Designing a nanobody against a thioesterase domain-containing protein from Alcaligenaceae

Target: MVALPTRFNERQSLMNSSHLVPDGFAPIFMVEPFTTMIGPIYSKPDGANLFRLGFRVSQEHLNIERVVHGGMLSTVADQAIGVNVAHANNQTNDVLTMHLSVDFISPAVLGDWVEASVSLSKVSGRVRFGNCELRVGDRLVLKASAIFAARVHKDR

Starting nanobody, numbered sequentially along the chain: QVQLVESGGGSVQAGGSLRLSCAASGSGVKLYLFGWFRQAPGKEREGVAALSTDDGSTYYANSVKGRFTVSLDNAKNTVYLQMNSLKPEDTALYYCAASSKRRRYLFGENTFDYWGQGTQVTVSA

Here is the predicted structure of the unmutated complex.
């Protein structure tokens, strides 16, 4: 008889926490209430001064069709590009989203590990540009492009 | 060289409180972020709390939110972690960490340049 995957899986997850999240990912601290509500969100270095984000799909992320809500995917895309734009050139800037364009390519489902990889186009001046792709393994889930307004700090 | 020295660890019964301190000293390197991490036996080191020196923003792991408070005394260059309502699960070696880089949104372990040696916290049932 095969045991049901409820309380037992929860216990095994605690014992195997490094396998729940791929190597090199660490949780980001919740920087605002919205990220706390949808999290945990993880990050890891992705080359020089870039960060890859990731999350494990849970019940709270699903729409009525039981695939990850488009809004959740869009939020992760916005955060992934925004965080990388904000920290570009080893700096910290306040940034606000001006534009986010999203193409939904394929669904993600409960238990999937979704990774956002970012590329930056222009990261100087007040208007900054970046792109990302969200993937489950090799499968493209979403591609996005975004424009951010940066606020320059007086001492910076 | 930046040096971080933790103190205030010890043993306490569940439901008790402890206050950890982390004194930062050394060169003229400006520190923009302080963090507290912990490592329980047999587990990976995990982030607990962080504080940005730019605007005083604080951040907490879900497991400690509402029970732990991080604060900074600029005059003494000392970061504190007030730990209330302690549980046996909080037993760990607690590390202070700091960054000379502005990383306002990403507070993972790889964000921090400087680390203390740790102070033990033991919470008995």
């Amino acid at each position: 008889m095969v045991a049901l995957p409820t309380r037992f899986n929860e216990r095994q997850s605690l014992m195997n926490s490094s396998h729940l999240v791929p190597d090199g990912f660490a949780p980001i601290f919740m920087v605002e209430p919205f990220t706390t509500m949808i999290g945990p969100i993880y990050s890891k270095p992705d080359g020089a001064n870039l960060f890859r984000l990731g999350f494990r799909v849970s019940q709270e992320h699903l729409n009525i069709e039981r695939v990850v809500h488009g809004g959740m995917l869009s939020t992760v895309a916005d955060q992934a590009i925004g965080v990388n734009v904000a920290h570009a050139n080893n700096q910290t800037n306040d940034v606000l989203t001006m534009h986010l364009s999203v193409d939904f390519i394929s669904p993600a489902v409960l238990g999937d590990w979704v990774e956002a990889s970012v590329s930056l186009s222009k990261v100087s001046g007040r208007v900054r540009f970046g792109n990302c792709e969200l993937r489950v393994g090799d499968r493209l889930v979403l591609k996005a492009s975004a424009i951010f307004a940066a606020r320059v700090h007086k001492d910076r | 060289q930046v040096q971080l020295v933790e103190s205030g660890g010890g043993s306490v019964q569940a439901g008790g409180s402890l206050r950890l301190s982390c004194a930062a000293s050394g060169s003229g390197v400006k520190l923009y972020l302080f963090g507290w991490f912990r490592q329980a036996p047999g587990k990976e080191r995990e982030g607990v709390a962080a504080l940005s020196t730019d605007d005083g923003s604080t951040y907490y792991a879900n497991s400690v939110k509402g029970r732990f408070t991080v604060s900074l005394d600029n005059a003494k260059n000392t970061v504190y972690l007030q730990m209330n309502s302690l549980k046996p699960e909080d037993t760990a070696l607690y590390y202070c960490a700091a960054s000379s880089k502005r990383r306002r949104y990403l507070f993972g372990e790889n964000t921090f340049d400087y680390w203390g040696q740790g102070t033990q916290v033991t919470v008995s049932a």

All structures and outcomes here are computed, not measured, and real binding may differ.

1. The first mutant puts proline in place of Arg103 and glutamate in place of Asn110, both in the binder's CDR3. Per the model, binding moves downward from the starting reference. Arg103 lies against the target's Phe51 and His87, and Asn110 against its Pro45. The mutant cannot be placed reliably; proline may distort the loop, but either mutation could be responsible.

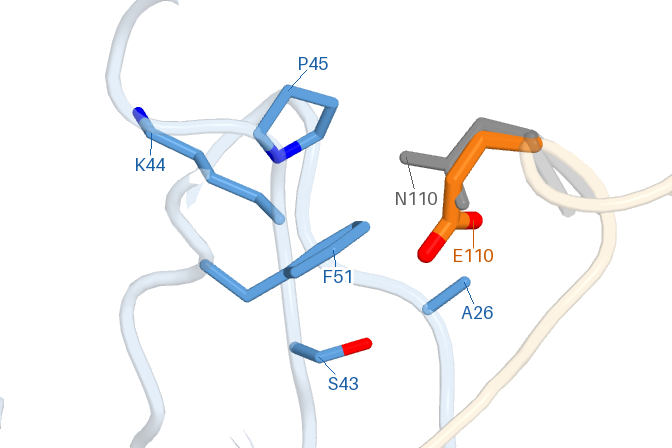
Glutamate (orange) in place of Asn110 (gray), laid onto the earlier pose, with target Ser43, Pro45 and Phe51 (blue). Only one of the repeated predictions is pictured each time, with dashes for its possible hydrogen bonds; the discussion ignores those that don't recur across predictions.

2. Arginine in place of Tyr59 (CDR2) with threonine in place of Gly108 (CDR3) is likely a large improvement. Position 59 only grazes target Met30 either way. Whereas glycine merely brushes target Pro27, threonine rests against Ala26 and Ile28, so its small branched side chain may fill space along this loop. Binder Asn62 also gains contacts with target Pro33 and Thr36. Both mutations enter the reference.

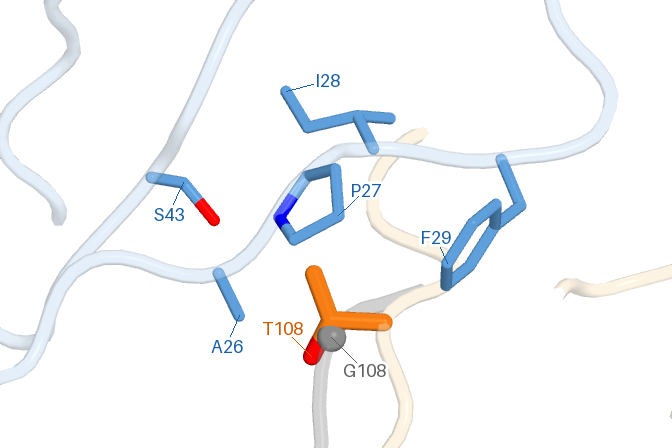
Threonine in place of Gly108, with target Ala26, Pro27 and Ile28.

3. With arginine in place of Asp54 (CDR2) and glycine in place of Thr108, the binder is predicted to hold the target much more loosely. No dependable pose emerges. Asp54 has no stable contact to lose, which points toward removal of the side chain beside target Ala26 and Ile28, though the new arginine could also interfere.

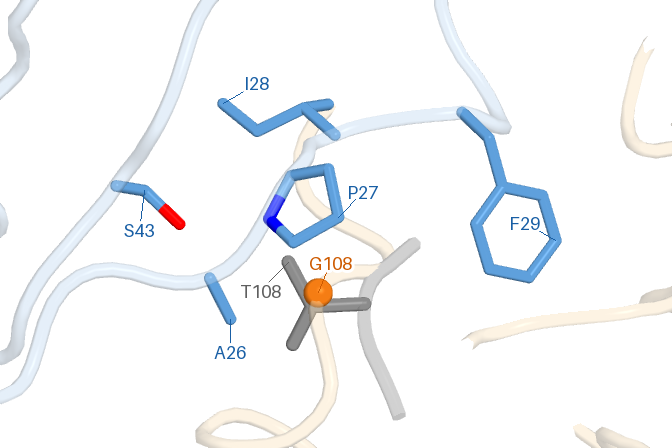
Glycine in place of Thr108, with target Ala26 and Ile28.

4. Consider leucine in place of Asp55 (CDR2) and arginine in place of Tyr105 (CDR3): predicted affinity weakens sharply. Asp55 only skims target His153, but Tyr105 covers Val83, Ala86 and Val95 and hydrogen-bonds to the Val95 backbone. A charged chain plausibly suits this nonpolar patch less than a ring does, although the mutant's pose is uncertain.

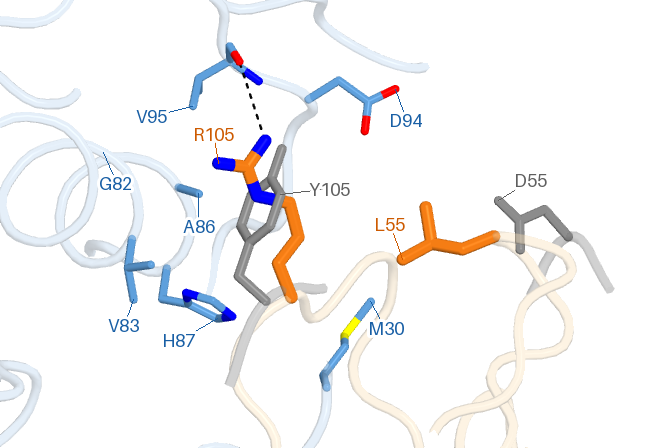
Arginine in place of Tyr105 and leucine in place of Asp55, with target Val83, Ala86 and Val95.

5. After threonine in place of Asp54 and asparagine in place of Arg59, modelled binding moves far downward. Thr54 brushes target Asp155 and Asn59 settles against Met30, while binder Asn62 leaves target Pro33. These modest shifts do not explain so large a drop.

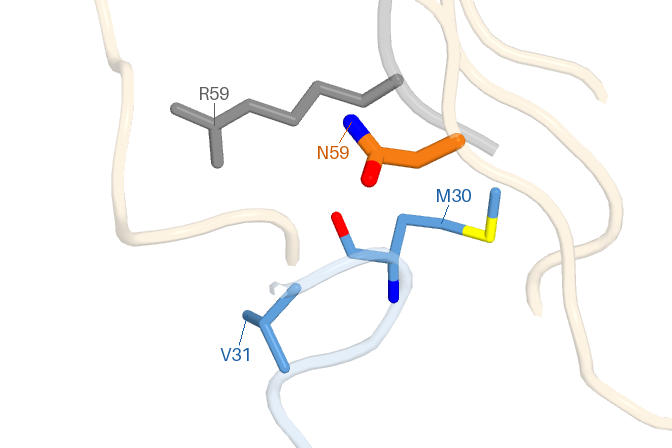
Asparagine in place of Arg59, with target Met30 and Val31.

6. Lysines in place of Arg103 and Arg104, alanine in place of Tyr105 and glutamine in place of Thr108 are likely a major setback. The model finds no convincing pose. In the reference, Arg104 forms a salt bridge with target Asp94, and its backbone bonds to His87. Lysine keeps the charge, but alanine discards the neighboring ring, and the effects cannot be separated.

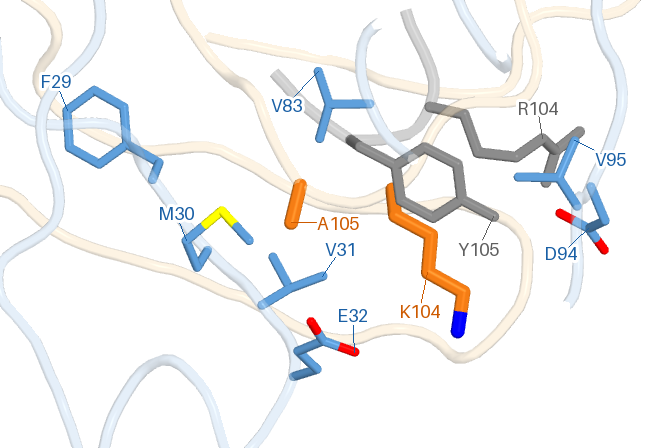
Alanine in place of Tyr105 and lysine in place of Arg104, with target Val83, Asp94 and Val95.

7. Given leucines in place of Arg59 and Tyr105, alanine in place of Arg102 and tyrosine in place of Leu106, the binder is expected to bind far more loosely. Its placement is unresolved. Binder Leu106 nestles among target Ile28, Phe51, Val83 and His87, a largely hydrophobic site that tyrosine may overfill.

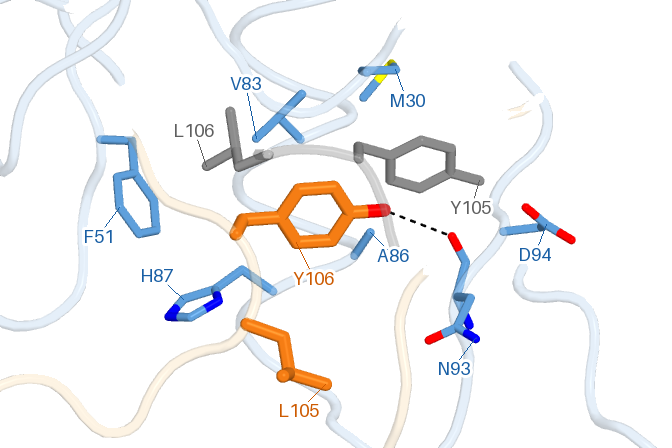
Tyrosine in place of Leu106 and leucine in place of Tyr105, with target Phe51, Val83 and His87.

8. Take glycine in place of Asp54 and serine in place of Phe107: computed affinity weakens greatly. Phe107 leans on target Met30 and shares a main-chain hydrogen bond with Phe29. Serine could keep that bond but offers little nonpolar surface, which may be why no clear pose forms.

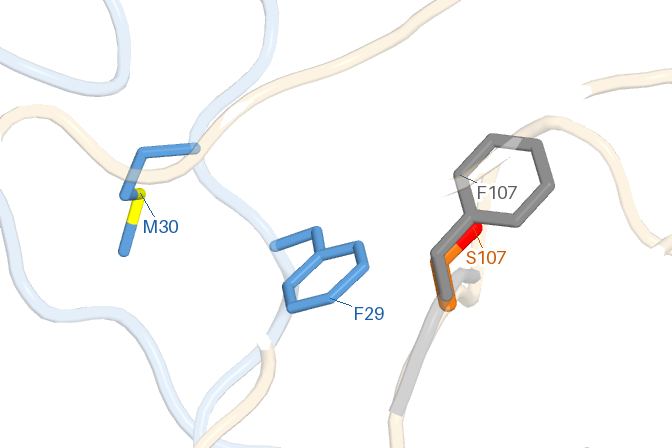
Serine in place of Phe107, with target Phe29 and Met30.

9. With alanine in place of Asp54, threonine in place of Arg102, valine in place of Tyr105 and tyrosine in place of Leu106, the model's estimate of binding falls steeply. The pose is again unreliable. As in mutant 7, position 105 shrinks while 106 grows, suggesting that hydrophobicity without the matching shape is insufficient near target Val83.

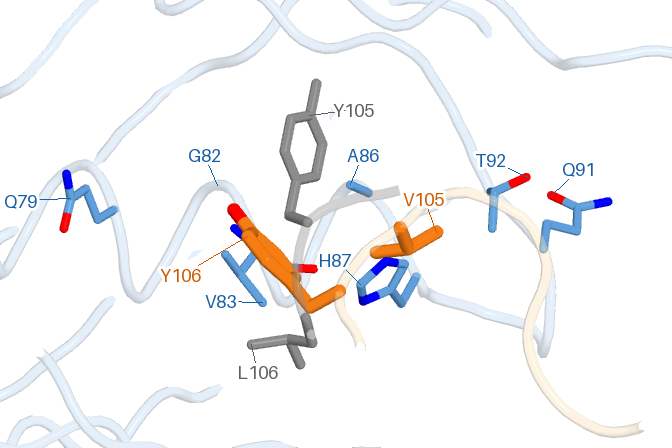
Tyrosine in place of Leu106 and valine in place of Tyr105, laid onto the earlier pose, with target Val83, Ala86 and His87.

10. Glycine in place of Ala50 (CDR2), with serines in place of Arg102, Tyr105 and Thr108, is likely a severe setback. Every side chain gets smaller, trimming surface that meets target Met30, the Val83 helix and Ile28. The combined loss may be why the binder finds no settled position.

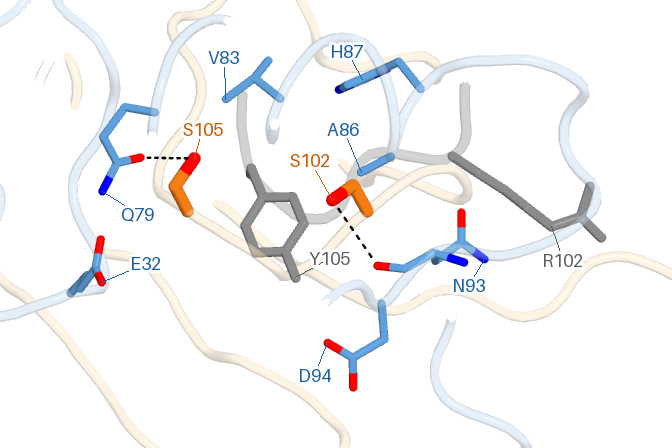
Serines in place of Tyr105 and Arg102, with target Val83, Ala86 and His87.

11. Once it has asparagine in place of Asp54, serine in place of Arg104, arginine in place of Tyr105 and methionine in place of Glu109, the binder is predicted to bind more loosely. Asn54 bonds to target Asp155, Ser104 to His87 and Arg105 to the Asn93 backbone. These bonds apparently fail to make up for lost contacts with target Val83, Asp94 and Val95.

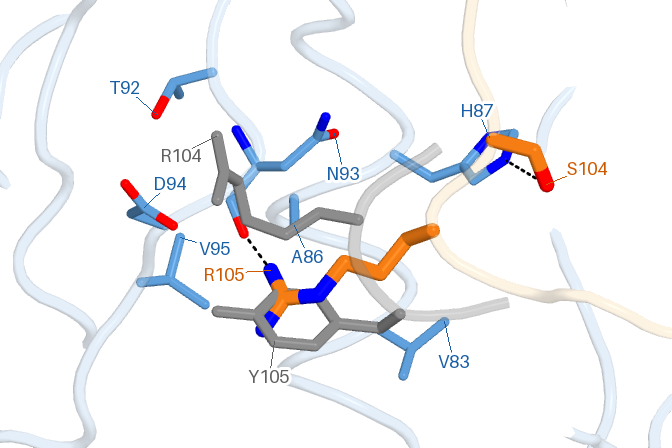
Arginine in place of Tyr105 and serine in place of Arg104, with target His87, Asn93 and Asp94.

12. Consider leucine in place of Arg102 and proline in place of Phe107: expected affinity weakens markedly. Leu102 engages target Thr92 more closely. Pro107 touches target Phe29 but loses the main-chain bond to it and the contact with Met30, as might follow from having neither an amide hydrogen nor an aromatic ring. Binder Arg104 also loses its bond to target His87.

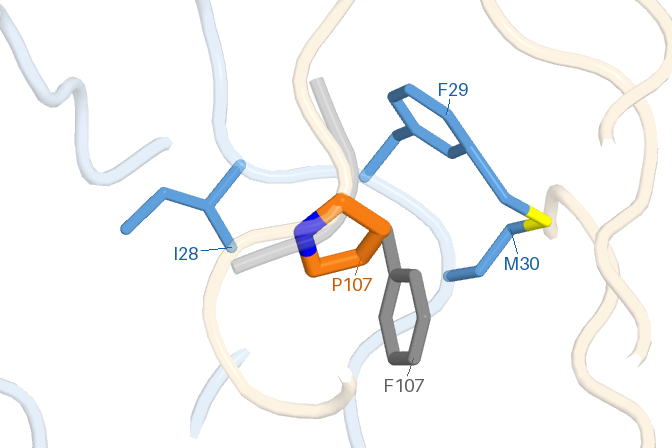
Proline in place of Phe107, with target Phe29 and Met30.

13. After leucine in place of Ser52, alanine in place of Lys101, histidine in place of Arg103 and threonine in place of Glu109, predicted binding moves upward. Positions 52 and 101 make no lasting target contact, and 109 remains peripheral. Position 103 shifts from target His87 to Phe51, perhaps a good partner for its new ring, and binder Asn110 bonds to the backbone of target Gly24. All four mutations join the reference, with credit undivided.

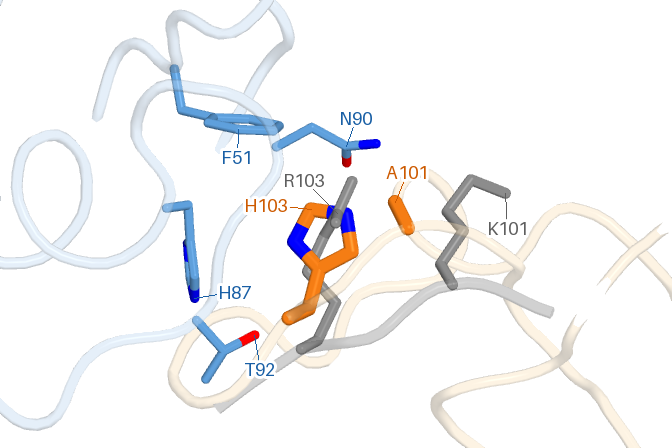
Histidine in place of Arg103 and alanine in place of Lys101, with target Phe51 and His87.

14. Glycine in place of Arg104 with asparagine in place of Leu106 is likely a large setback. Glycine gives up bonds to target His87, Asp94 and His153. Asn106 bonds to target Ser43 and stays against Phe51 and Val83, but loses Ile28 and His87. A polar amide probably fits this greasy site poorly.

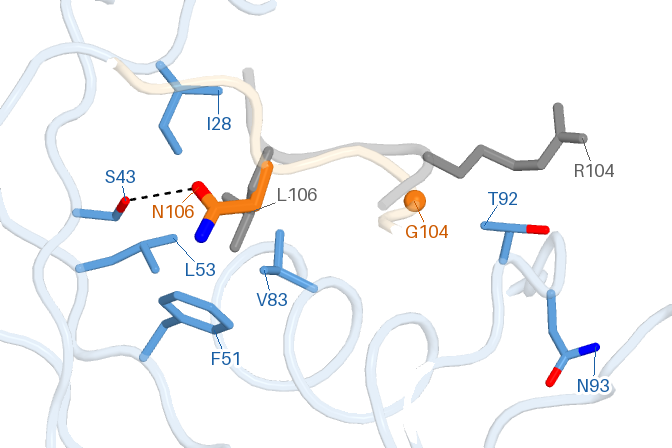
Asparagine in place of Leu106 and glycine in place of Arg104, with target Ile28, Ser43, Phe51 and Val83.

15. With phenylalanine in place of Tyr32 (CDR1) and aspartate in place of Thr109, the modelled binder holds on more loosely. Faint contacts with target Asp155 and Ala26 vanish, and binder Arg104 loses its hydrogen bond to target His153. The contacts offer no firm explanation.

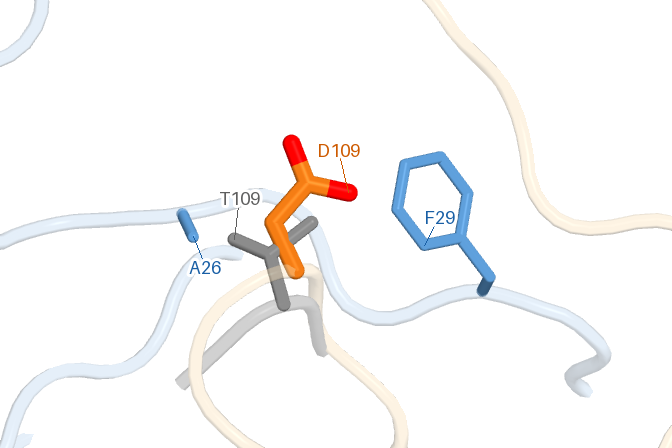
Aspartate in place of Thr109, with target Ala26 and Phe29.

16. Take asparagine in place of Asp55 and glycine in place of Arg104: predicted affinity weakens. Asn55 adds a hydrogen bond to target His153, but Gly104 only skims His87 and Thr92, and binder Arg102 loses a salt bridge to target Asp155. The decline is milder than in mutant 14, hinting that losing Leu106 adds its own cost there.

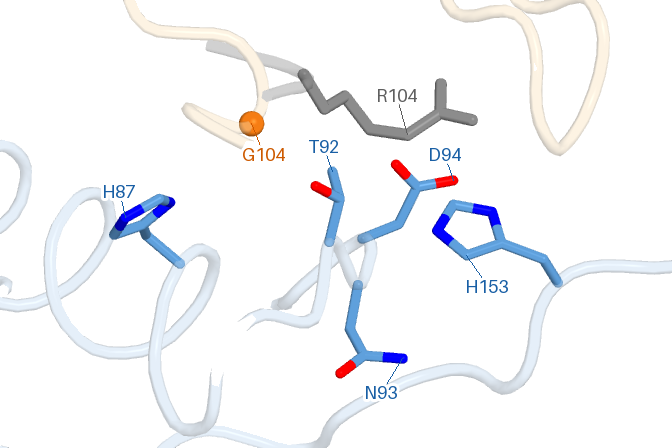
Glycine in place of Arg104, with target His87, Thr92, Asp94 and His153.

17. After arginine in place of Tyr32 and aspartate in place of Arg102, computed binding moves upward. Arg32 merely grazes target Asp155. Asp102 keeps the backbone bond to target Thr92 and now rests against it. Binder His103 reaches target His87, Tyr105 bonds to Asp94 and Asn110 to the Ser43 backbone. The salt bridges from positions 102 and 104 both disappear, so the gain may reflect a better-seated loop. Both mutations are kept.

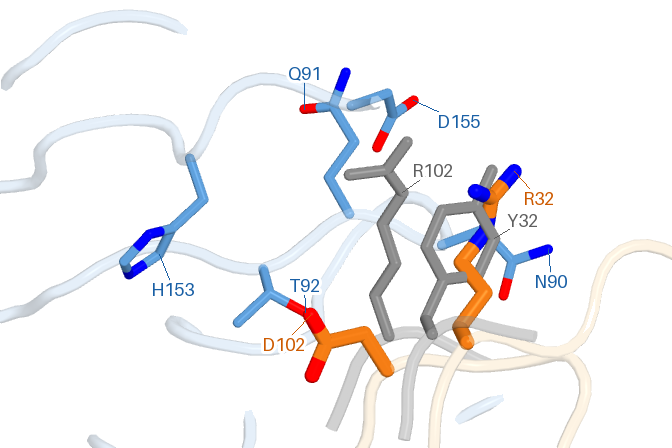
Aspartate in place of Arg102 and arginine in place of Tyr32, with target Gln91, Thr92 and Asp155.

Mutant 17, carrying the mutations of mutants 2 and 13, is the best design overall, with a confidently modelled interface and a prediction far better than the start.

Final nanobody: QVQLVESGGGSVQAGGSLRLSCAASGSGVKLRLFGWFRQAPGKEREGVAALLTDDGSTRYANSVKGRFTVSLDNAKNTVYLQMNSLKPEDTALYYCAASSADHRYLFTTNTFDYWGQGTQVTVSA

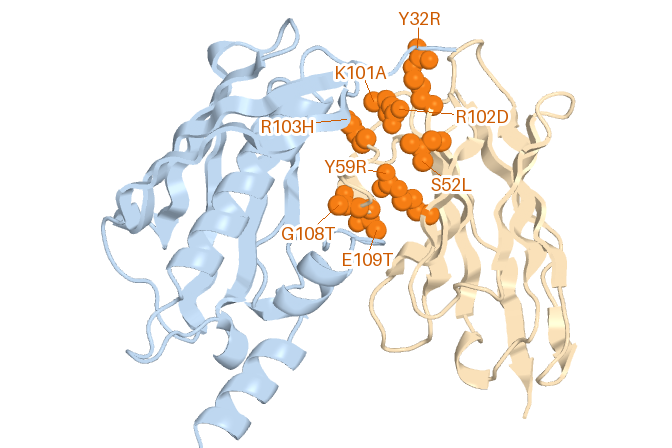
The final complex, with the target pale blue, the binder pale orange and side chains that differ from the start as orange spheres.

The predictions favor a CDR3 that spans the target's Ile28–Met30 loop, Phe51 and the Val83–His87 helix. On the binder, they favor tyrosine at 105 against the helix, leucine at 106 in the hydrophobic site, phenylalanine at 107 with its backbone free to bond to target Phe29, and threonine at 108 beside target Ile28. Around this core they favor histidine at 103 near target Phe51, a long arginine at 104 reaching target Thr92 and His153, and asparagine at 110 bonding to the target's backbone. Position 102 need not be positive.

They disfavor shrinking positions 104, 105, 107 or 108, making 106 polar or bulkier, and placing proline at 103 or 107. Because mutations always come in groups, each preference is an inference, but together they suggest guarding close packing and backbone hydrogen bonds ahead of salt bridges.